The starting design is a 119-residue nanobody (VHH) modelled against a RING-type E3 ubiquitin transferase from Emiliania huxleyi, whose sequence here may represent a single domain.

Target sequence: PELLEQLQCPLSLDFMKDPVMAASGQTYERAAIEKWLAMGKRTDPMSGQQLEHTDLVPNVLVRSL

Starting nanobody: QVQLAETGGGLVQPGGARTLSCAASESVASFIVMGWYRQAPGKPRELVAEIFRSGFLVYGDSLKGRFTISRDNAANTVNLQMNNLAPEDTALYYCNAVSFSRRDANHYWGQGTQVTVSS

A model of the two together, with the target as the first chain:
Amino acid sequence: PELLEQLQCPLSLDFMKDPVMAASGQTYERAAIEKWLAMGKRTDPMSGQQLEHTDLVPNVLVRSL
Amino acid sequence: QVQLAETGGGLVQPGGARTLSCAASESVASFIVMGWYRQAPGKPRELVAEIFRSGFLVYGDSLKGRFTISRDNAANTVNLQMNNLAPEDTALYYCNAVSFSRRDANHYWGQGTQVTVSS
């Protein structure tokens, strides 16, 4: 049951077309997390965890579903 | 359209305390994060505190544990308790909120409330 929730971006609430993993390990739609970072934020938007870096890594498992 | 309104500012003596409140036109639980920033004259705006929808709290480095942020869902406010105030805390304090919609990310600011600490 939780797998389908992992297919949706927690920020946009849509299925992700370009899922990327932030430094926190949380996966987001690329456009959504990029907007967050563009505001100057350096925290994970769902948890508040400080991000060690702003690199985003494609989440190929989520993309394949 | 989201509106944020700050209250609680004013003059305070060193060592004093003050609570700021931010009322929102939408549920405070609906934002990804709400928080307080401040700006002293000639200085950049700096983070004071944030409260995430999850309940996680982030504080600015310069506060030395003197400030506490909380969310009051019944009053629909986000509050900043400030203790042991000093002249360096003199600033215009802004409420801030971030929400996401499917197509947009929105960053909302209040008009600010002045806190002045005078010796």

Numbering runs sequentially along each chain, not by an antibody scheme. Every structure and every effect on binding described here comes from computation rather than experiment.

The nanobody gathers I32 and V33 of CDR1, F52 of CDR2, and V98 and F100 of CDR3 around W36, on a target helix. Its CDR2 residues S54 and F56 lie along the target's M46–G48 loop, while its Y37 and E50 engage target K41. CDR3 also meets target L11, A32, K35 and M39, and forms a salt bridge from R102 to target D14. Each round mutates the baseline, meaning the best design so far.

## Round 1: position 32

Mutating I to Y at position 32 yields a looser predicted binder. The CDR1 isoleucine rests against target L11, W36 and P45, whereas the tyrosine variant cannot be placed reliably. A large ring with a polar tip may fit this nonpolar patch poorly. I32 stays.

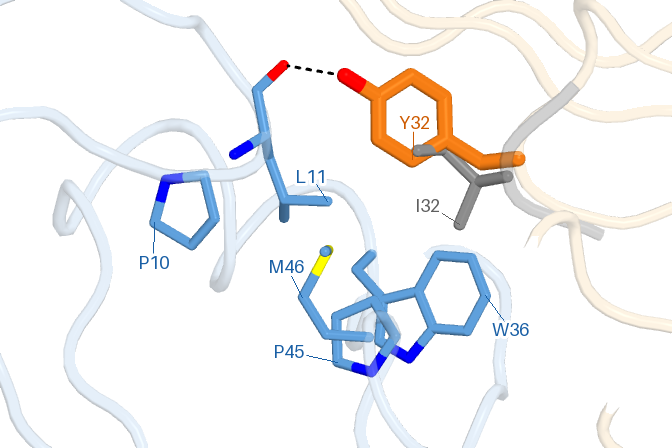
I to Y at position 32, with the old side chain in gray, the new in orange, and target P10, L11, W36, P45 and M46 in blue. These views use one predicted model apiece and draw its polar contacts as dashes; the discussion ignores those that don't recur across predictions.

## Round 2: position 52

F to A at position 52 is evaluated for its effect on binding, and the prediction is unfavorable. The CDR2 phenylalanine covers target W36, P45 and G48, and without it no dependable model of the complex emerges. A methyl group probably cannot replace the ring's broad surface, so F52 is retained.

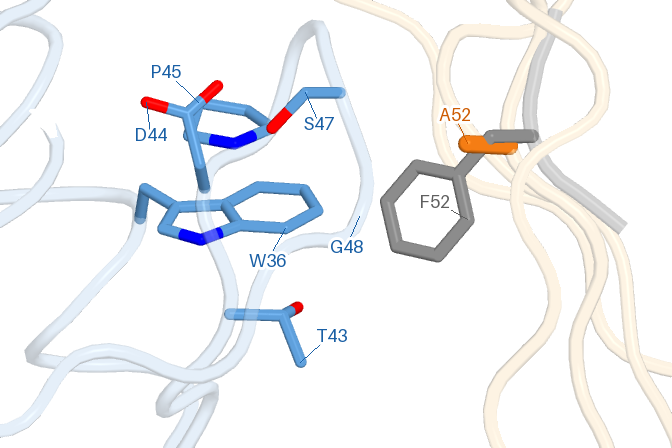
F to A at position 52, near target W36, T43, P45 and G48.

## Round 3: position 104

Here D to S at position 104 is examined, and predicted binding is unaffected. Either side chain at this CDR3 site only grazes target K35, suggesting that the aspartate's charge contributes little. The baseline keeps D104.

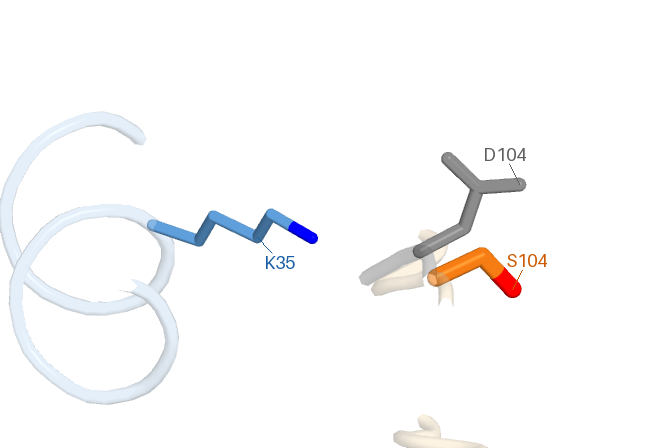
D to S at position 104, with target K35.

## Round 4: position 54

S to T at position 54 versus the baseline is a tie in computed binding. Both CDR2 residues hydrogen-bond to the backbone of target M46. Threonine, with its extra methyl group, also leans against that residue, to no evident benefit. S54 remains.

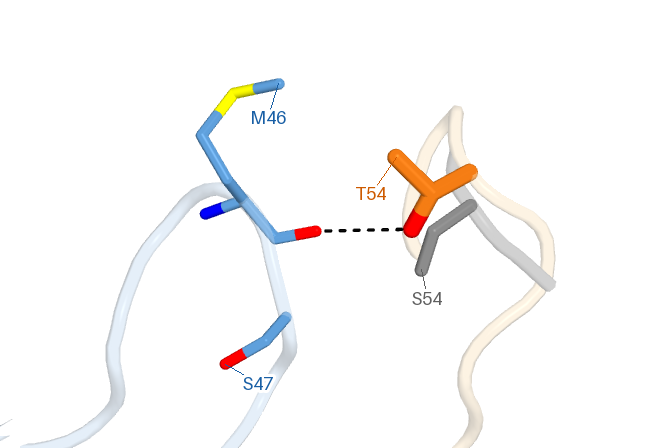
S to T at position 54, beside target M46 and S47.

## Round 5: position 56

Carrying F to N at position 56, the nanobody is predicted to bind more strongly than the baseline. The CDR2 phenylalanine lies over target S47 and G48, while asparagine stays against S47 and hydrogen-bonds to its backbone. A serine–glycine stretch offers accessible peptide groups and little hydrophobic surface, which plausibly suits an amide better than a ring. N56 enters the baseline.

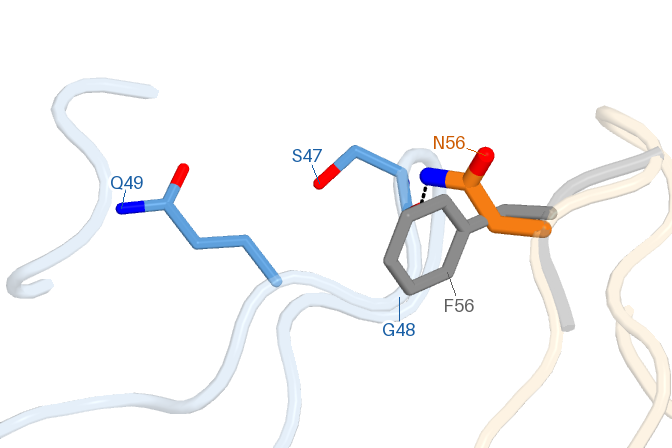
F to N at position 56, along target S47, G48 and Q49.

## Round 6: position 107

H to E at position 107 is expected to make the nanobody bind better. Glutamate preserves this CDR3 position's contact with target M39 and adds a salt bridge to target K41, which also gains a hydrogen bond from nanobody N96. A carboxylate likely complements the lysine better than a mostly neutral histidine does. E107 is carried forward.

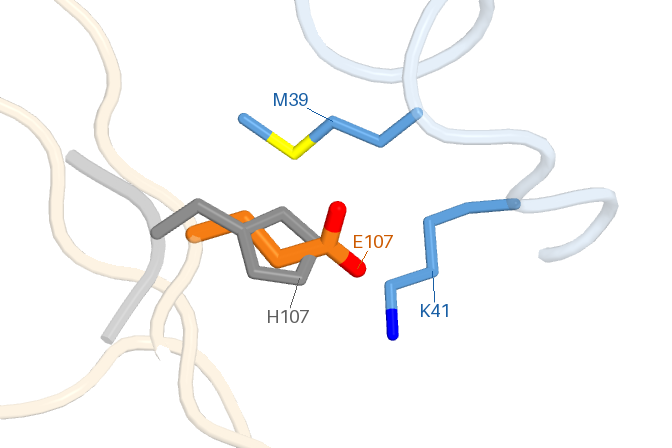
H to E at position 107, with target M39 and K41.

## Round 7: position 32

I to L at position 32, applied to this baseline, yields looser modelled binding. Isoleucine now touches target L11 and P45, and leucine reaches both as well as W36. The contacts therefore do not explain the loss, although isoleucine's branching may give a better fit. I32 is kept.

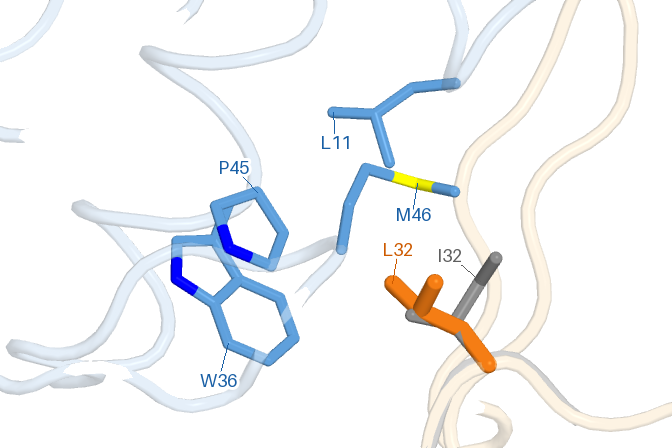
I to L at position 32, among target L11, W36, P45 and M46.

## Round 8: position 58

For V to N at position 58, the computed effect on binding is neutral. This CDR2 site trades a nonpolar contact with target G48 for a hydrogen bond to target Q50, apparently an even exchange. The baseline is unchanged.

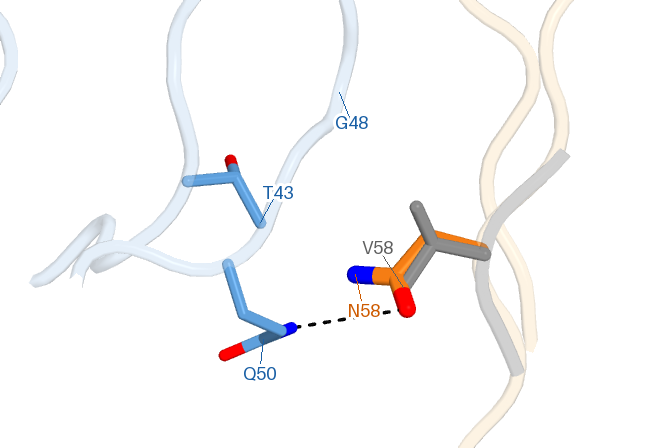
V to N at position 58, near target T43, G48 and Q50.

## Round 9: positions 52 and 104

Here F to Y at position 52 and D to S at position 104 are examined together, and predicted binding is essentially unaffected. Tyrosine keeps target W36 and G48, gives up P45 and hydrogen-bonds to T43, while the serine only brushes target A32.

Elsewhere, nanobody I32 gains target W36 and M46, and nanobody S54 bonds to the target S47 backbone, but target K41 loses its links to nanobody N96 and E107. These gains and losses may cancel. Neither mutation is adopted.

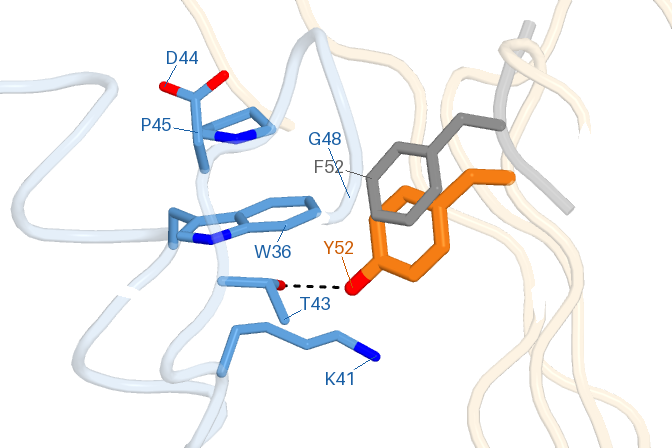
F to Y at position 52, with target W36, K41, T43, P45 and G48.

## Round 10: position 58

V to L at position 58 ties with the baseline in modelled binding. The longer side chain meets target Q50 in place of G48, seemingly moving the contact without improving it. Leucine is not taken up.

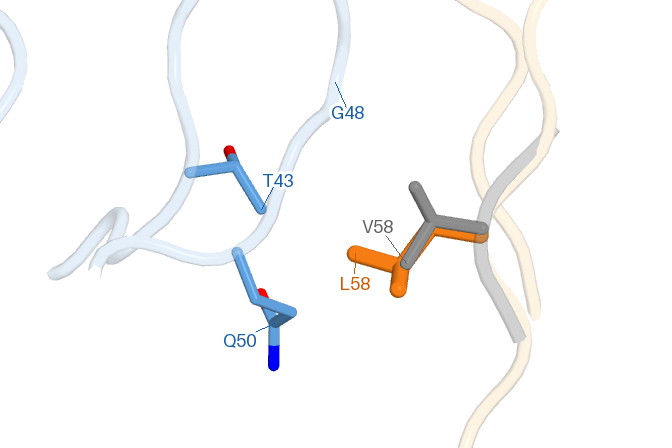
V to L at position 58, near target T43, G48 and Q50.

## Round 11: position 33

Carrying V to S at position 33, the nanobody is expected to bind much as the baseline does. The CDR1 valine sits against target W36, whereas serine only skims W36 and K41. The salt bridge from nanobody E107 to target K41 also disappears, so neither interaction seems indispensable. V33 stays.

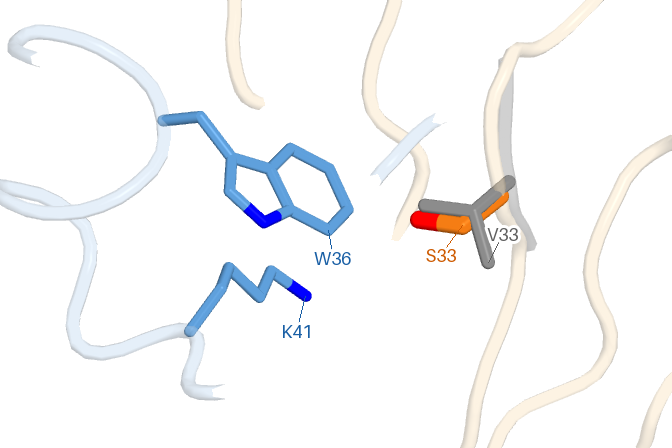
V to S at position 33, beside target W36 and K41.

## Round 12: position 100

F to M at position 100 makes the nanobody bind worse in the prediction. Methionine retains target L11 and W36 but exchanges A32 for K35, and nanobody R102 gains contact with target D14. A flexible chain probably fills this CDR3 site less well than a flat, rigid ring. F100 is retained.

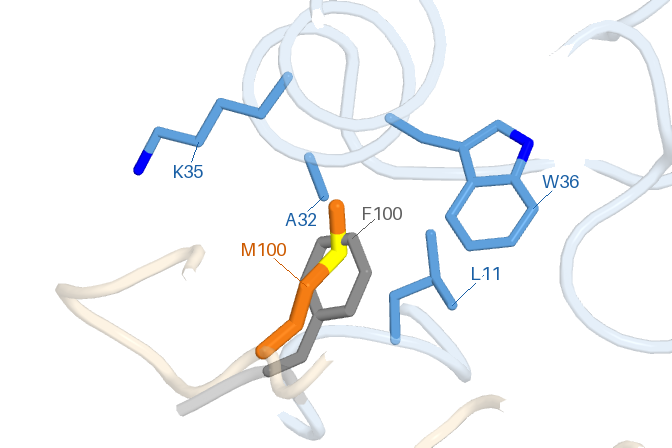
F to M at position 100, among target L11, A32, K35 and W36.

## Round 13: position 98

V to L at position 98 yields a looser predicted binder. Both CDR3 side chains meet target W36 and M39, but with leucine, nanobody E107 loses target M39 and K41, and nanobody N96 loses its bond to that lysine. The added bulk may displace neighbors without reaching anything new. V98 remains.

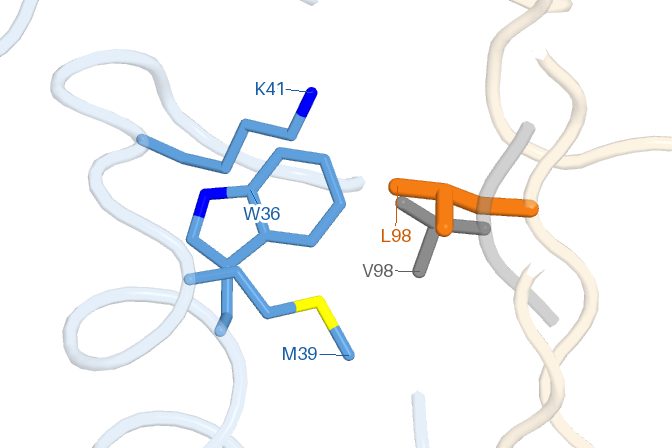
V to L at position 98, with target W36, M39 and K41.

## Round 14: position 56

N to L at position 56 is evaluated, and the computed effect on binding is unfavorable. Leucine touches target G48, but the hydrogen bond to the target S47 backbone is gone, as is nanobody E107's salt bridge to target K41. Since phenylalanine also trails asparagine, the site appears to prefer a hydrogen-bonding side chain. N56 is kept.

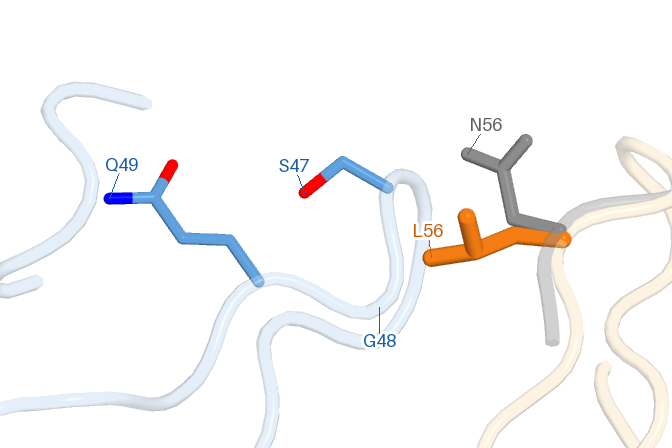
N to L at position 56, along target S47, G48 and Q49.

## Round 15: position 98

Here V to W at position 98 is examined, and predicted binding is greatly diminished. Tryptophan still meets target W36 and M39, but contacts shift across the interface. Nanobody I32 trades target L11 for M46, nanobody F52 and S54 pick up target S47, and nanobody N96 and E107 release target K41. Taken with leucine, this suggests a confined site where the penalty grows with size. V98 stays.

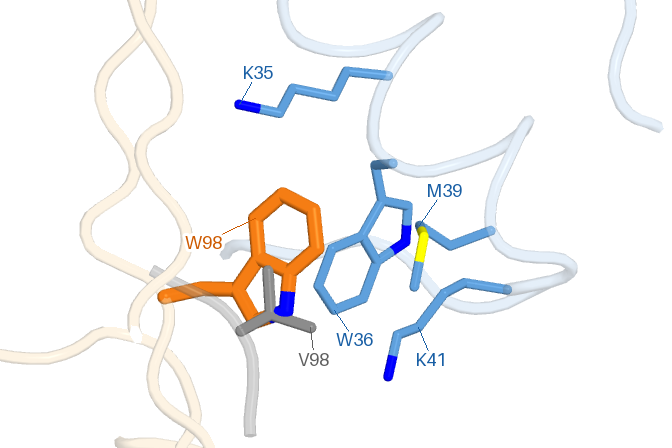
V to W at position 98, with target K35, W36, M39 and K41.

## Round 16: position 105

A to G at position 105 is predicted to make the nanobody bind better. The CDR3 alanine touches target K35, whereas glycine has no lasting contact. Nanobody I32 regains target W36, and nanobody S54 and N56 gain hydrogen bonds to the backbones of target S47 and G48, respectively. Meanwhile, nanobody N96 and E107 let go of target K41, and E107 also leaves target M39.

The benefit is presumably indirect, with a smaller, more flexible residue letting the nanobody settle differently. G105 joins the baseline.

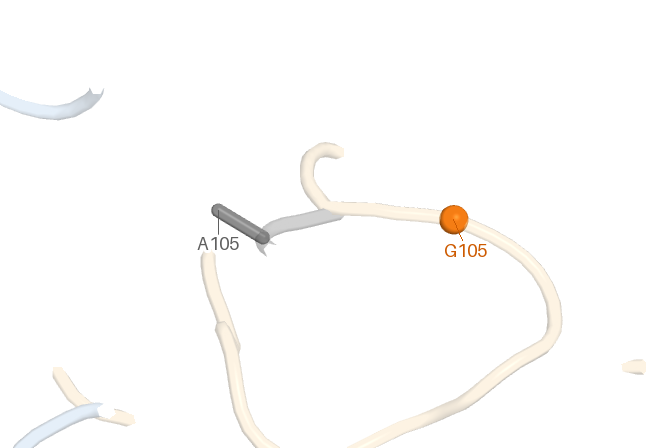
A to G at position 105, with the old nanobody laid onto the new pose and no target residue close enough to draw.

## Round 17: positions 57 and 58

With L to A at position 57 and V to N at position 58 set against the baseline, the predicted binding advantage goes to the variant. In CDR2, neither residue at 57 holds a persistent contact. At 58, valine's glancing approach to target T43 and G48 becomes a hydrogen bond to the G48 backbone. Nanobody E107 also recovers target M39.

The new bond may help, but N58 alone is neutral on the earlier baseline of round 8 and A57 is untested alone, so neither can take sole credit. Both are carried forward.

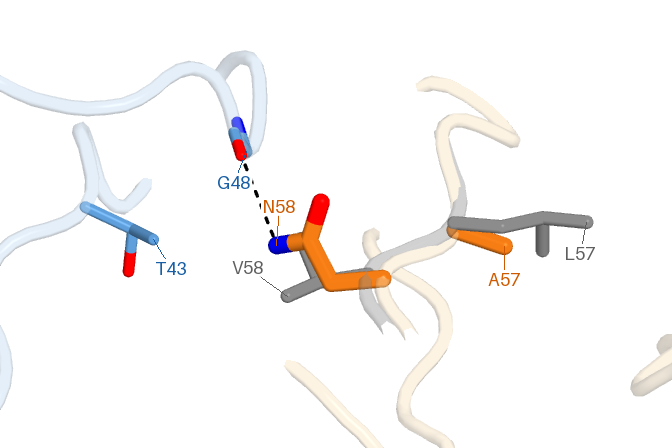
L to A at position 57 and V to N at position 58, with target T43 and G48.

## Round 18: positions 58 and 100

Carrying N to S at position 58 and F to T at position 100, the nanobody is expected to bind far more weakly than the baseline. Its N58 bonds to the target G48 backbone and its F100 spans target L11, A32, K35, W36 and M39, whereas the variant's placement is too uncertain to assign contacts. Losing the ring is a plausible cause given round 12, though the two effects cannot be separated. The baseline stands.

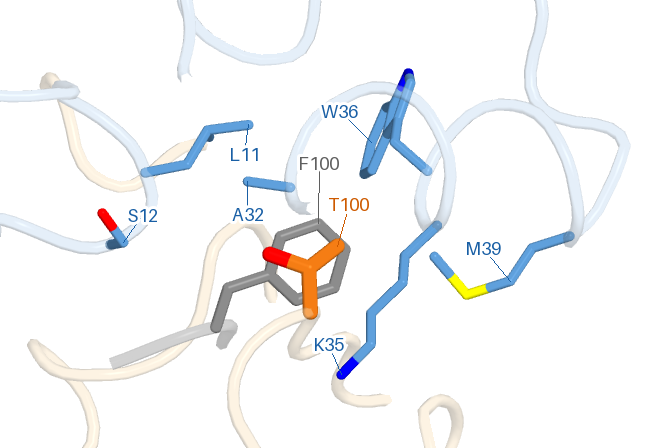
F to T at position 100, among target L11, A32, K35, W36 and M39.

## Round 19: positions 32 and 107

I to Y at position 32 and E to V at position 107 together yield a much looser predicted binder. In the baseline, I32 meets target L11, W36 and P45, and E107 meets target M39. The variant gives no trustworthy bound arrangement. Tyrosine is unfavorable alone in round 1 and probably contributes, while valine's share is unknown. Neither is kept.

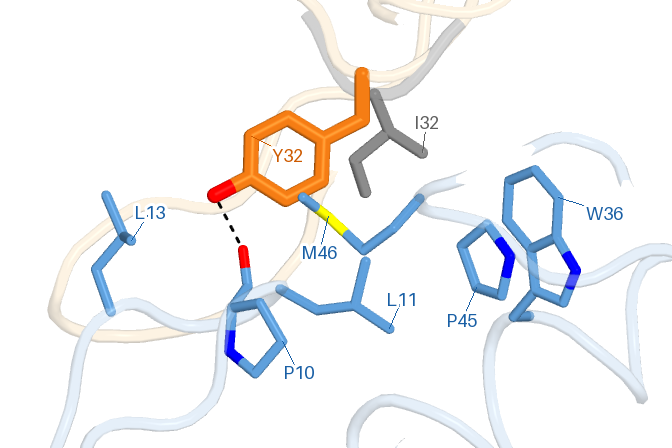
I to Y at position 32, near target L11, L13, W36, P45 and M46.

## The resulting design

The best design overall comes from round 17. It combines F to N at position 56, L to A at position 57, V to N at position 58, A to G at position 105 and H to E at position 107. It is predicted to bind far better than the starting design, and its interface is modelled with confidence.

Final nanobody: QVQLAETGGGLVQPGGARTLSCAASESVASFIVMGWYRQAPGKPRELVAEIFRSGNANYGDSLKGRFTISRDNAANTVNLQMNNLAPEDTALYYCNAVSFSRRDGNEYWGQGTQVTVSS

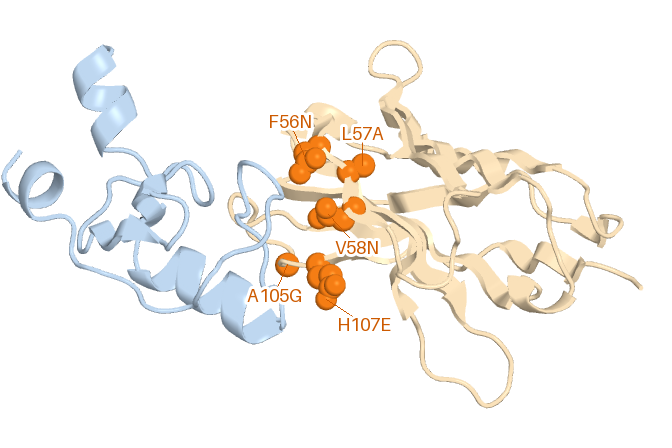
The whole final complex, with the target in pale blue, the nanobody in pale orange and the side chains that differ from the start as orange spheres.

Against this target, the predictions favor a closely fitted hydrophobic core around its W36. On the nanobody, that means isoleucine at 32, a compact valine at 98, phenylalanine at 100 and an aromatic ring at 52. Along the target's S47–G48 backbone, they favor small hydrogen-bonding side chains: asparagine at 56, serine or threonine at 54, and asparagine at 58 when accompanied by alanine at 57.

In CDR3, glycine at 105 and glutamate at 107 are preferred, although the glutamate's salt bridge is absent from the final model, where nanobody Y37 engages target K41. Nanobody positions 33 and 104 appear to tolerate serine. The predictions argue against leucine or tyrosine at 32, extra bulk at 98, a hydrophobic side chain at 56, and removal of the ring at 52 or 100.